# Tuning a helical minibinder against a restriction endonuclease

A phenylalanine projects from a helix on the target, a restriction endonuclease from Bacillota, with small residues, a tyrosine and several lysines around it. A 71-residue minibinder lays two helices across this site. All structures and binding effects here are predictions from computer-built interfaces, and none has been measured.

Target sequence: MARTPNRFGGGSRTNEYGLFFEQTTDLNEALRDAGFDIINKYDVYYNNKFIGRSINKRAFSDVFLSANGINYLDYNSKRWDPDEAFINELTQTVYIIEKKFQSSSGSVDEKLATFPFKIYEYQKLLDPIGYDIVYIYLLSSEWFDSPKYQDYYDYMDKLNCPHYFDVLPLSAIGL

Starting binder: MKKKKSKKRREELEEELKEFDEESAEELLELLSEFLENPTDESQKKLNKLLREEDELEREIEREERKERKQ

Structure prediction before any mutation:
């Protein structure tokens, strides 16, 4: 039986290094709650050591890709604005975190199947600058813990797209 | 003031997005299957177009939500 954590990782102490964020909490708040320092808006430090960058939305293209000389229009016809992105310099990996808690805007279940295309498009941007990608679904169990989604979860497992309910452990982003 | 124009517009946009997603769901799966089996520039462009249209609706909704918070 899985443990049900609260907003800031309360409950059992057996998961003290888990990264707990709610659907409404951004990655920066979760990282700060876990003891990381965020400096200059994006730069993530632990014990005064730079470990990477936490970036979201348009800043992924405007700040991270731009600073590395990548213009997304040279690779894709669409700009991708991730919900959260953690650029882990320890693993040379970009962790894209797609948060799904409820469709109030008319999203349909078939969108869960799009991650292989999104991984393809992200990887094109990252290959020239030496980063791997991990694409992660963080799902609200209240909405998504249902048998109707099981084929999607099997598909994610087969294609190495990690998915988590309610809580994203630090190990999921190489911490 | 009375009923917020942006909140009423936001609800219209949310309905439009739902209809778009429902009407395009079969095409999305067909294009995705075609792309995964044999990626071509054409299949990639069709997927991008469909996903871009959805993204633009979602961005409009987000802008309307931001306007509602400013009030």

Each round mutates the parent sequence, meaning the best binder so far, and is compared with it. Mutated positions always belong to the binder.

## Round 1: position 29

We begin with L to M at position 29, where the first helix rests against target E110. Predicted affinity is essentially unchanged, so the parent stays. Methionine leans on target A113 instead, while binder L51 loses touch with target W80. Either flexible, nonpolar side chain seems acceptable here.

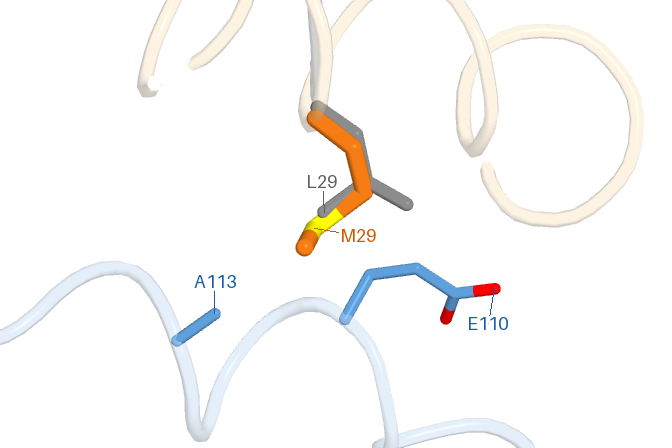
L to M at position 29 near E110 and A113, with the old side chain gray, the new one orange and target residues blue. These views use one predicted model apiece and draw its polar contacts as dashes; the text goes by what most predictions agree on, which may be fewer bonds.

## Round 2: position 32

One turn along, the binder's leucine sits against target A113, and the mutation is L to I at position 32. It is expected to hurt, and leucine stays. The complex has no reliable modelled arrangement. Since these side chains are isomers, shape probably matters as well as hydrophobicity.

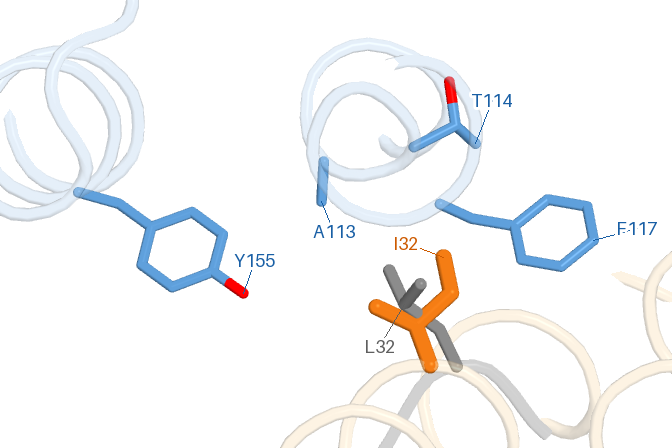
L to I at position 32, with target A113, T114, F117 and Y155.

## Round 3: position 61

I to G at position 61 replaces a second-helix residue that makes no consistent target contact. Predicted affinity is much lower, and the mutation is dropped. No dependable binding mode emerges. The contacts cannot explain this, though glycine may destabilize the helix.

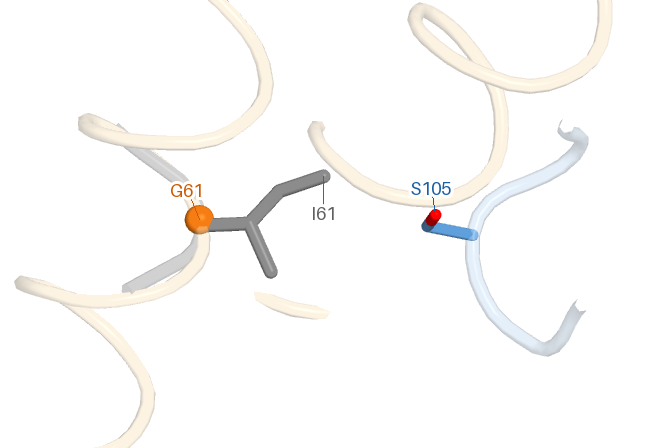
I to G at position 61, overlaid on the parent's pose, with target S105.

## Round 4: position 47

Next is L to K at position 47, a second-helix leucine lying against target F117. This is expected to hurt badly, so leucine is retained. The binder's placement becomes uncertain, plausibly because a charged amine is costly to bury beside an aromatic ring.

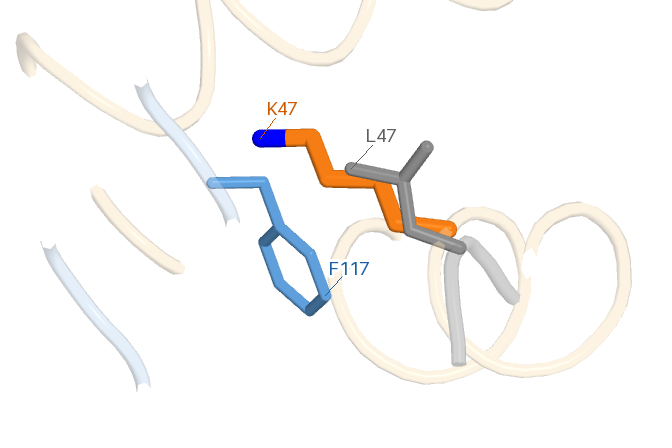
L to K at position 47, beside target F117.

## Round 5: positions 14 and 35

Two first-helix mutations come together: E to M at position 14 and F to R at position 35. The glutamate grazes target S104 and S105, while the phenylalanine meets target F117 and Y120. Predicted affinity falls sharply, and neither is kept. Without a trustworthy complex, I suspect the loss of aromatic packing, but the pair's effects cannot be separated.

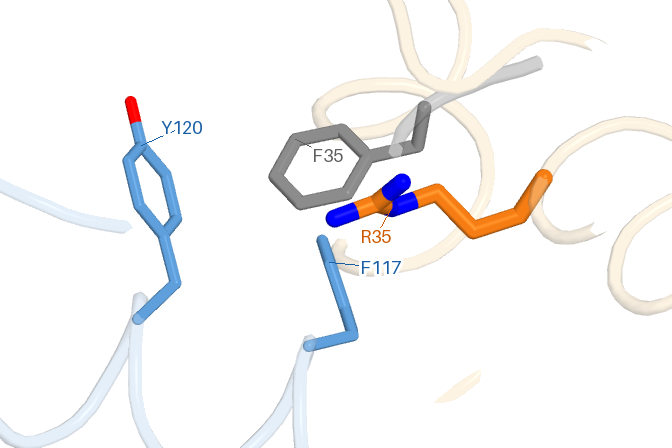
F to R at position 35, overlaid on the parent's pose, with target F117 and Y120.

## Round 6: position 32

L to F at position 32 puts a ring where leucine meets target A113. The variant's predicted affinity is far lower, and the parent stands. Its docking is unresolved. The ring may need more room than the target helix leaves.

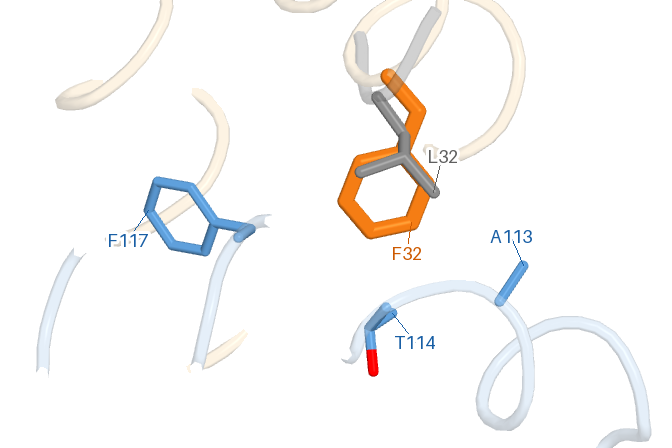
L to F at position 32, overlaid on the parent's pose, with target A113, T114 and F117.

## Round 7: position 21

The mutation is D to H at position 21, where the first helix just reaches target S107 and K111. It is expected to hurt and is set aside. No clear binding geometry results. Even a loosely placed carboxylate may be useful near that lysine.

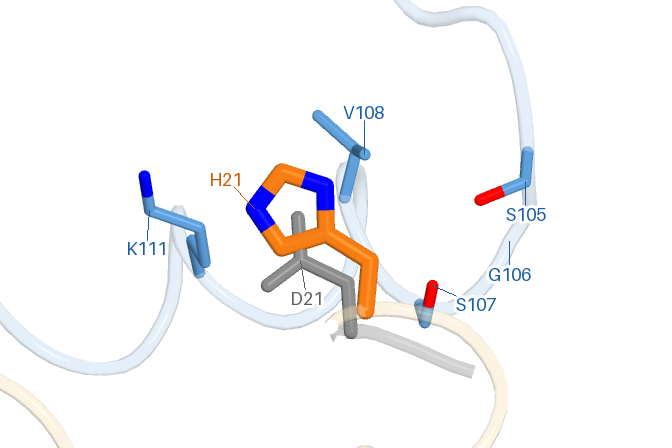
D to H at position 21, with target S105, G106, S107, V108 and K111.

## Round 8: position 32

L to E at position 32 brings a charge to the contact with target A113. Predicted affinity drops steeply, so leucine remains. The binder finds no convincing position, probably because a carboxylate would shed water against a largely nonpolar surface.

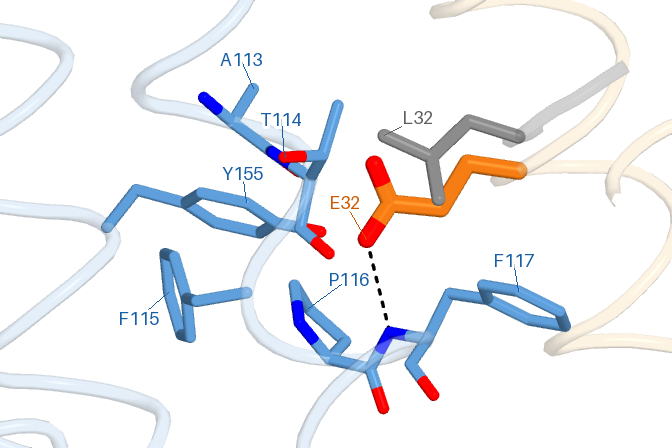
L to E at position 32, with target residues including A113, T114, P116 and F117.

## Round 9: position 14

E to N at position 14 alters the glutamate that brushes target S104 and S105. The predicted effect is negligible, and the parent is unchanged. Asparagine makes no lasting contact, suggesting that this glancing interaction contributes little.

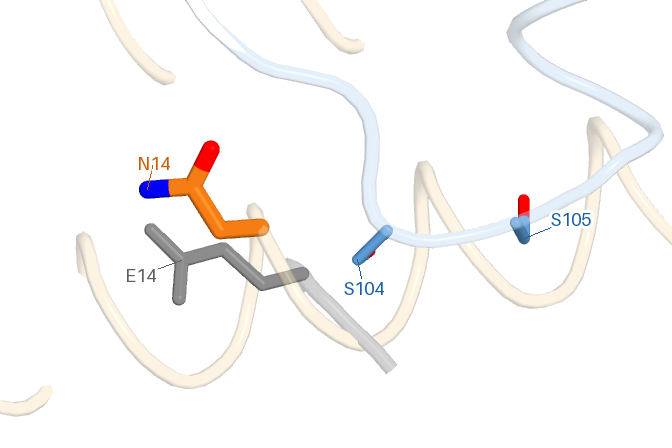
E to N at position 14, near target S104 and S105.

## Round 10: position 32

With L to W at position 32, the largest side chain replaces the leucine on target A113. This is expected to hurt severely and is discarded. The modelled complex is unreliable, and crowding is the likely cause, as with phenylalanine.

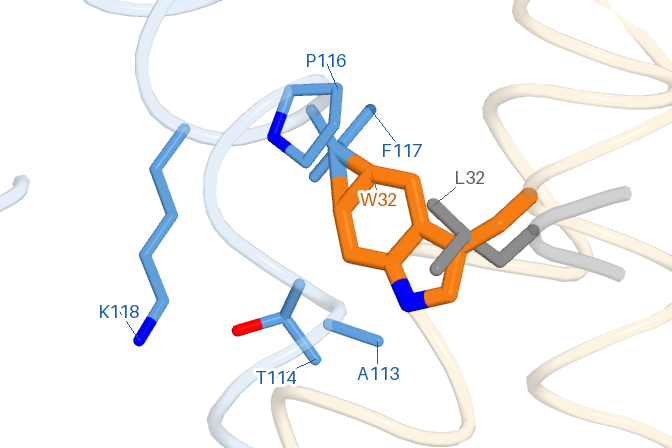
L to W at position 32, with target A113, T114, P116, F117 and K118.

## Round 11: position 18

K to T at position 18 shortens a first-helix residue that skims target S105 and G106. Predicted affinity holds about level, and lysine stays. Threonine retains only a faint contact with G106, so neither length nor charge appears important here.

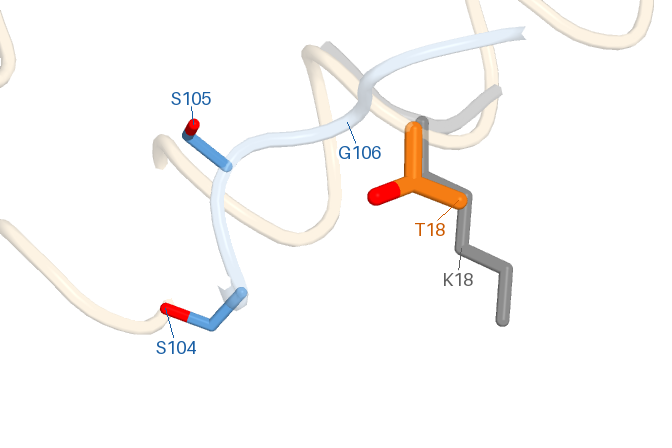
K to T at position 18, near target S104, S105 and G106.

## Round 12: positions 32 and 54

This round combines L to Y at position 32 with E to L at position 54. The leucine touches target A113; the glutamate, on the second helix, lies along target K111 and forms a salt bridge with it. Together they are expected to hurt, and both are dropped. The binding mode is uncertain. Extra bulk, the missing ion pair or both could be responsible.

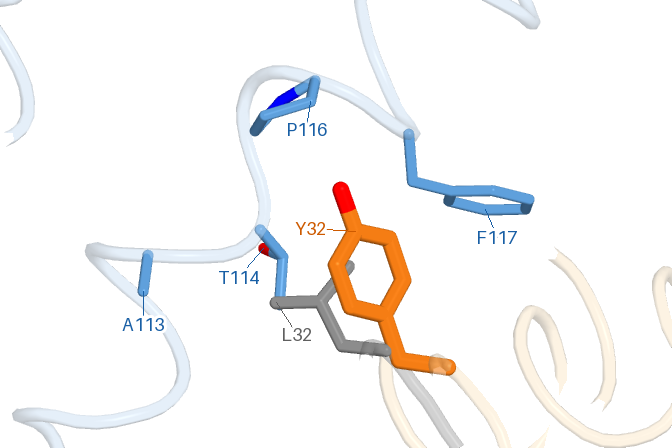
L to Y at position 32, with target A113, T114, P116 and F117.

## Round 13: position 22

E to Q at position 22 neutralizes a first-helix residue with no regular target partner. It is expected to make little difference and is not adopted. Glutamine comes just within reach of target S105 and S107, apparently too lightly to matter.

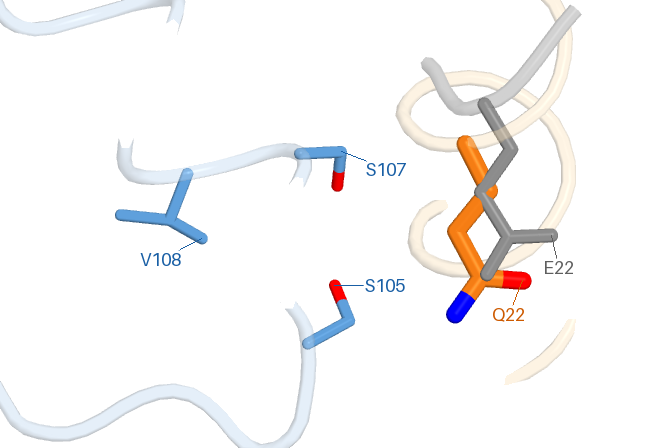
E to Q at position 22, near target S105, S107 and V108.

## Round 14: position 51

L to F at position 51 enlarges a second-helix residue nestled against target K78, W80 and F117. Predicted affinity is higher, and this becomes the parent sequence.

The ring keeps those partners and reaches target T114 and K118. It probably fills a hollow, lined by aromatic rings and lysine methylenes, that leucine only partly occupies. Binder R52 also gains a hydrogen bond to target S77, while packing is lost between binder L28 and target E110, and between binder D55 and target K78.

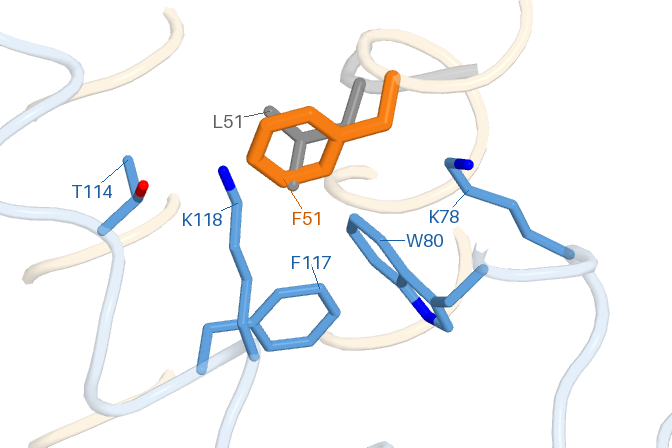
L to F at position 51, among target K78, W80, T114, F117 and K118.

## Round 15: position 35

F to L at position 35 trims the side chain that contacts target F117 and Y120. This is expected to hurt greatly, so phenylalanine stays. No well-defined complex emerges. Hydrophobicity alone seems insufficient; the ring's broad, flat face is probably needed.

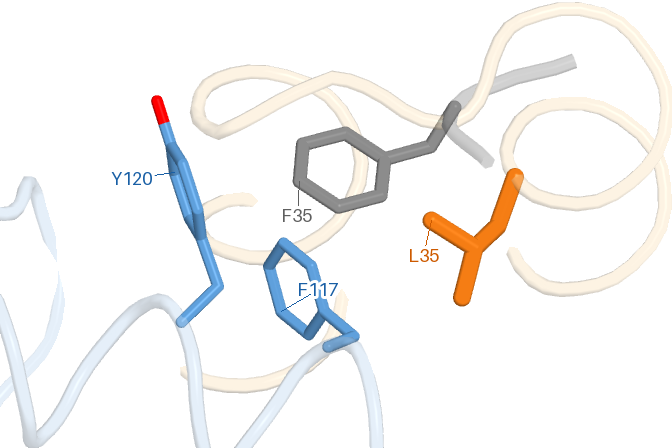
F to L at position 35, overlaid on the parent's pose, with target F117 and Y120.

## Round 16: positions 32 and 59

Here L to V at position 32 accompanies R to Y at position 59. In the current parent, the leucine touches target A113 and T114. The second-helix arginine pairs with target D81 but lies near the like-charged target R79. The combination is expected to help, and both mutations carry forward.

Valine sits against target T114 and F117, while tyrosine has no steady partner. Binder L29 picks up target A113. Binder Q44 and N48 gain hydrogen bonds to the backbone of target Y75 and S77, respectively, though N48 stops packing against F117. A smaller side chain may let the helices settle closer, or removing arginine may relieve repulsion. Neither mutation is tested alone, so neither can take the credit.

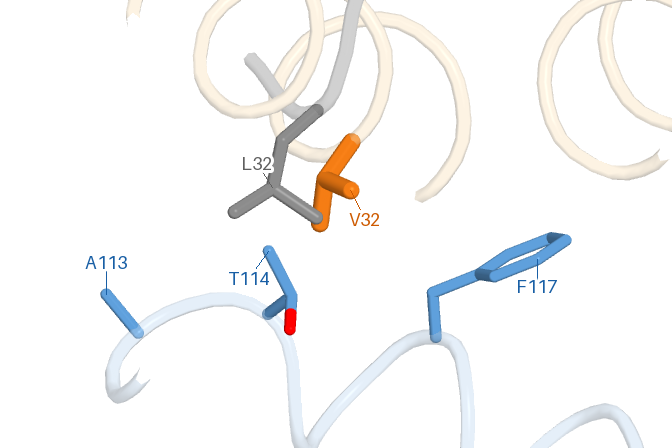
L to V at position 32, with target A113, T114 and F117.

## Round 17: position 36

L to F at position 36 changes the first-helix leucine resting on target P116. Predicted affinity rises, giving a new parent sequence. Phenylalanine keeps the proline contact and extends to target F117 and Y120. Proline and aromatic rings are good partners for a phenyl group, and the added coverage likely explains the gain.

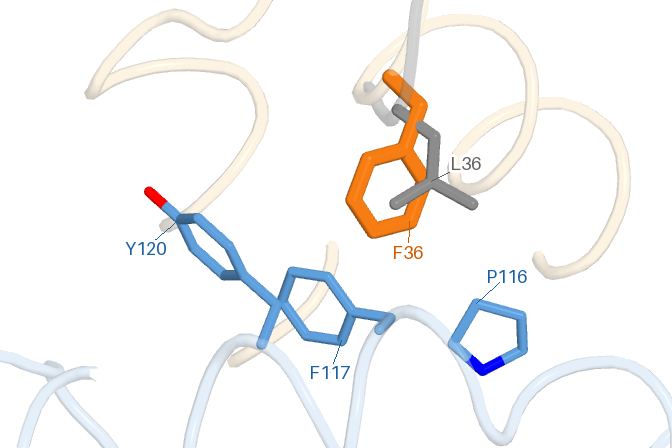
L to F at position 36, with target P116, F117 and Y120.

## Round 18: position 45

K to R at position 45 swaps a second-helix residue at the fringe of target S77. Predicted affinity barely moves, and lysine is kept. Arginine makes the same marginal contact, as one might expect of a conservative change at the rim.

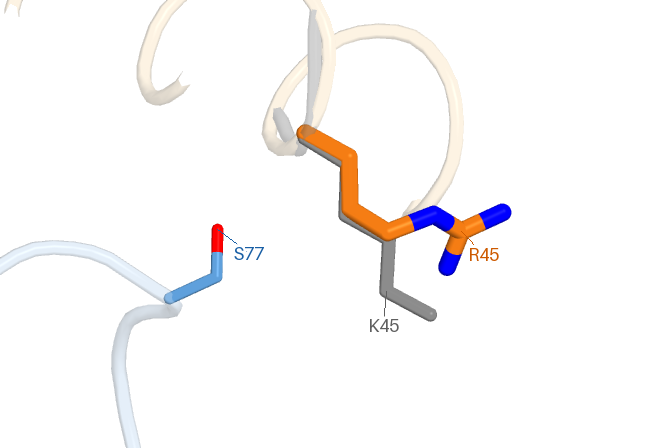
K to R at position 45, near target S77.

## What this target wants

The best design comes from round 17 and carries V32, F36, F51 and Y59. Its modelled interface is confident, and its predicted affinity is far higher than the starting binder's.

Final binder: MKKKKSKKRREELEEELKEFDEESAEELLELVSEFFENPTDESQKKLNKLFREEDELEYEIEREERKERKQ

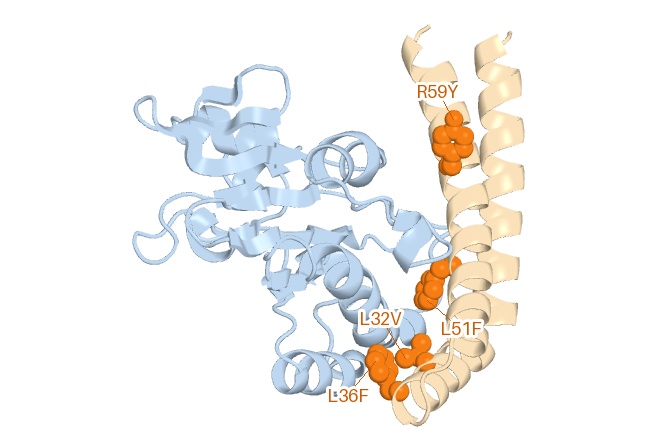
The final complex, with the target pale blue, the binder pale orange and side chains that differ from the start as orange spheres.

The predictions favor a nonpolar enclosure around target F117, built from binder positions 32, 35, 36, 47 and 51. Phenylalanine is preferred over leucine at 35, 36 and 51, and leucine over lysine at 47. Position 32 appears to need a compact aliphatic residue of the right shape: leucine serves, as does valine alongside Y59, but isoleucine fares worse than leucine.

Around this core, the models favor polar partners. Binder Q44 and N48 hydrogen-bond to the target loop spanning Y75 to S77 and to target E121. Acidic binder residues meet the target's lysines, with D21 and E54 at K111, D55 at K78 and E62 at K57, although only D21 is tested alone.

The predictions argue against rings or a carboxylate at 32, positive charge beside target F117, and glycine at 61. Binder positions 14, 18, 22, 29 and 45 tolerate the single mutations tried, with no clear predicted gain.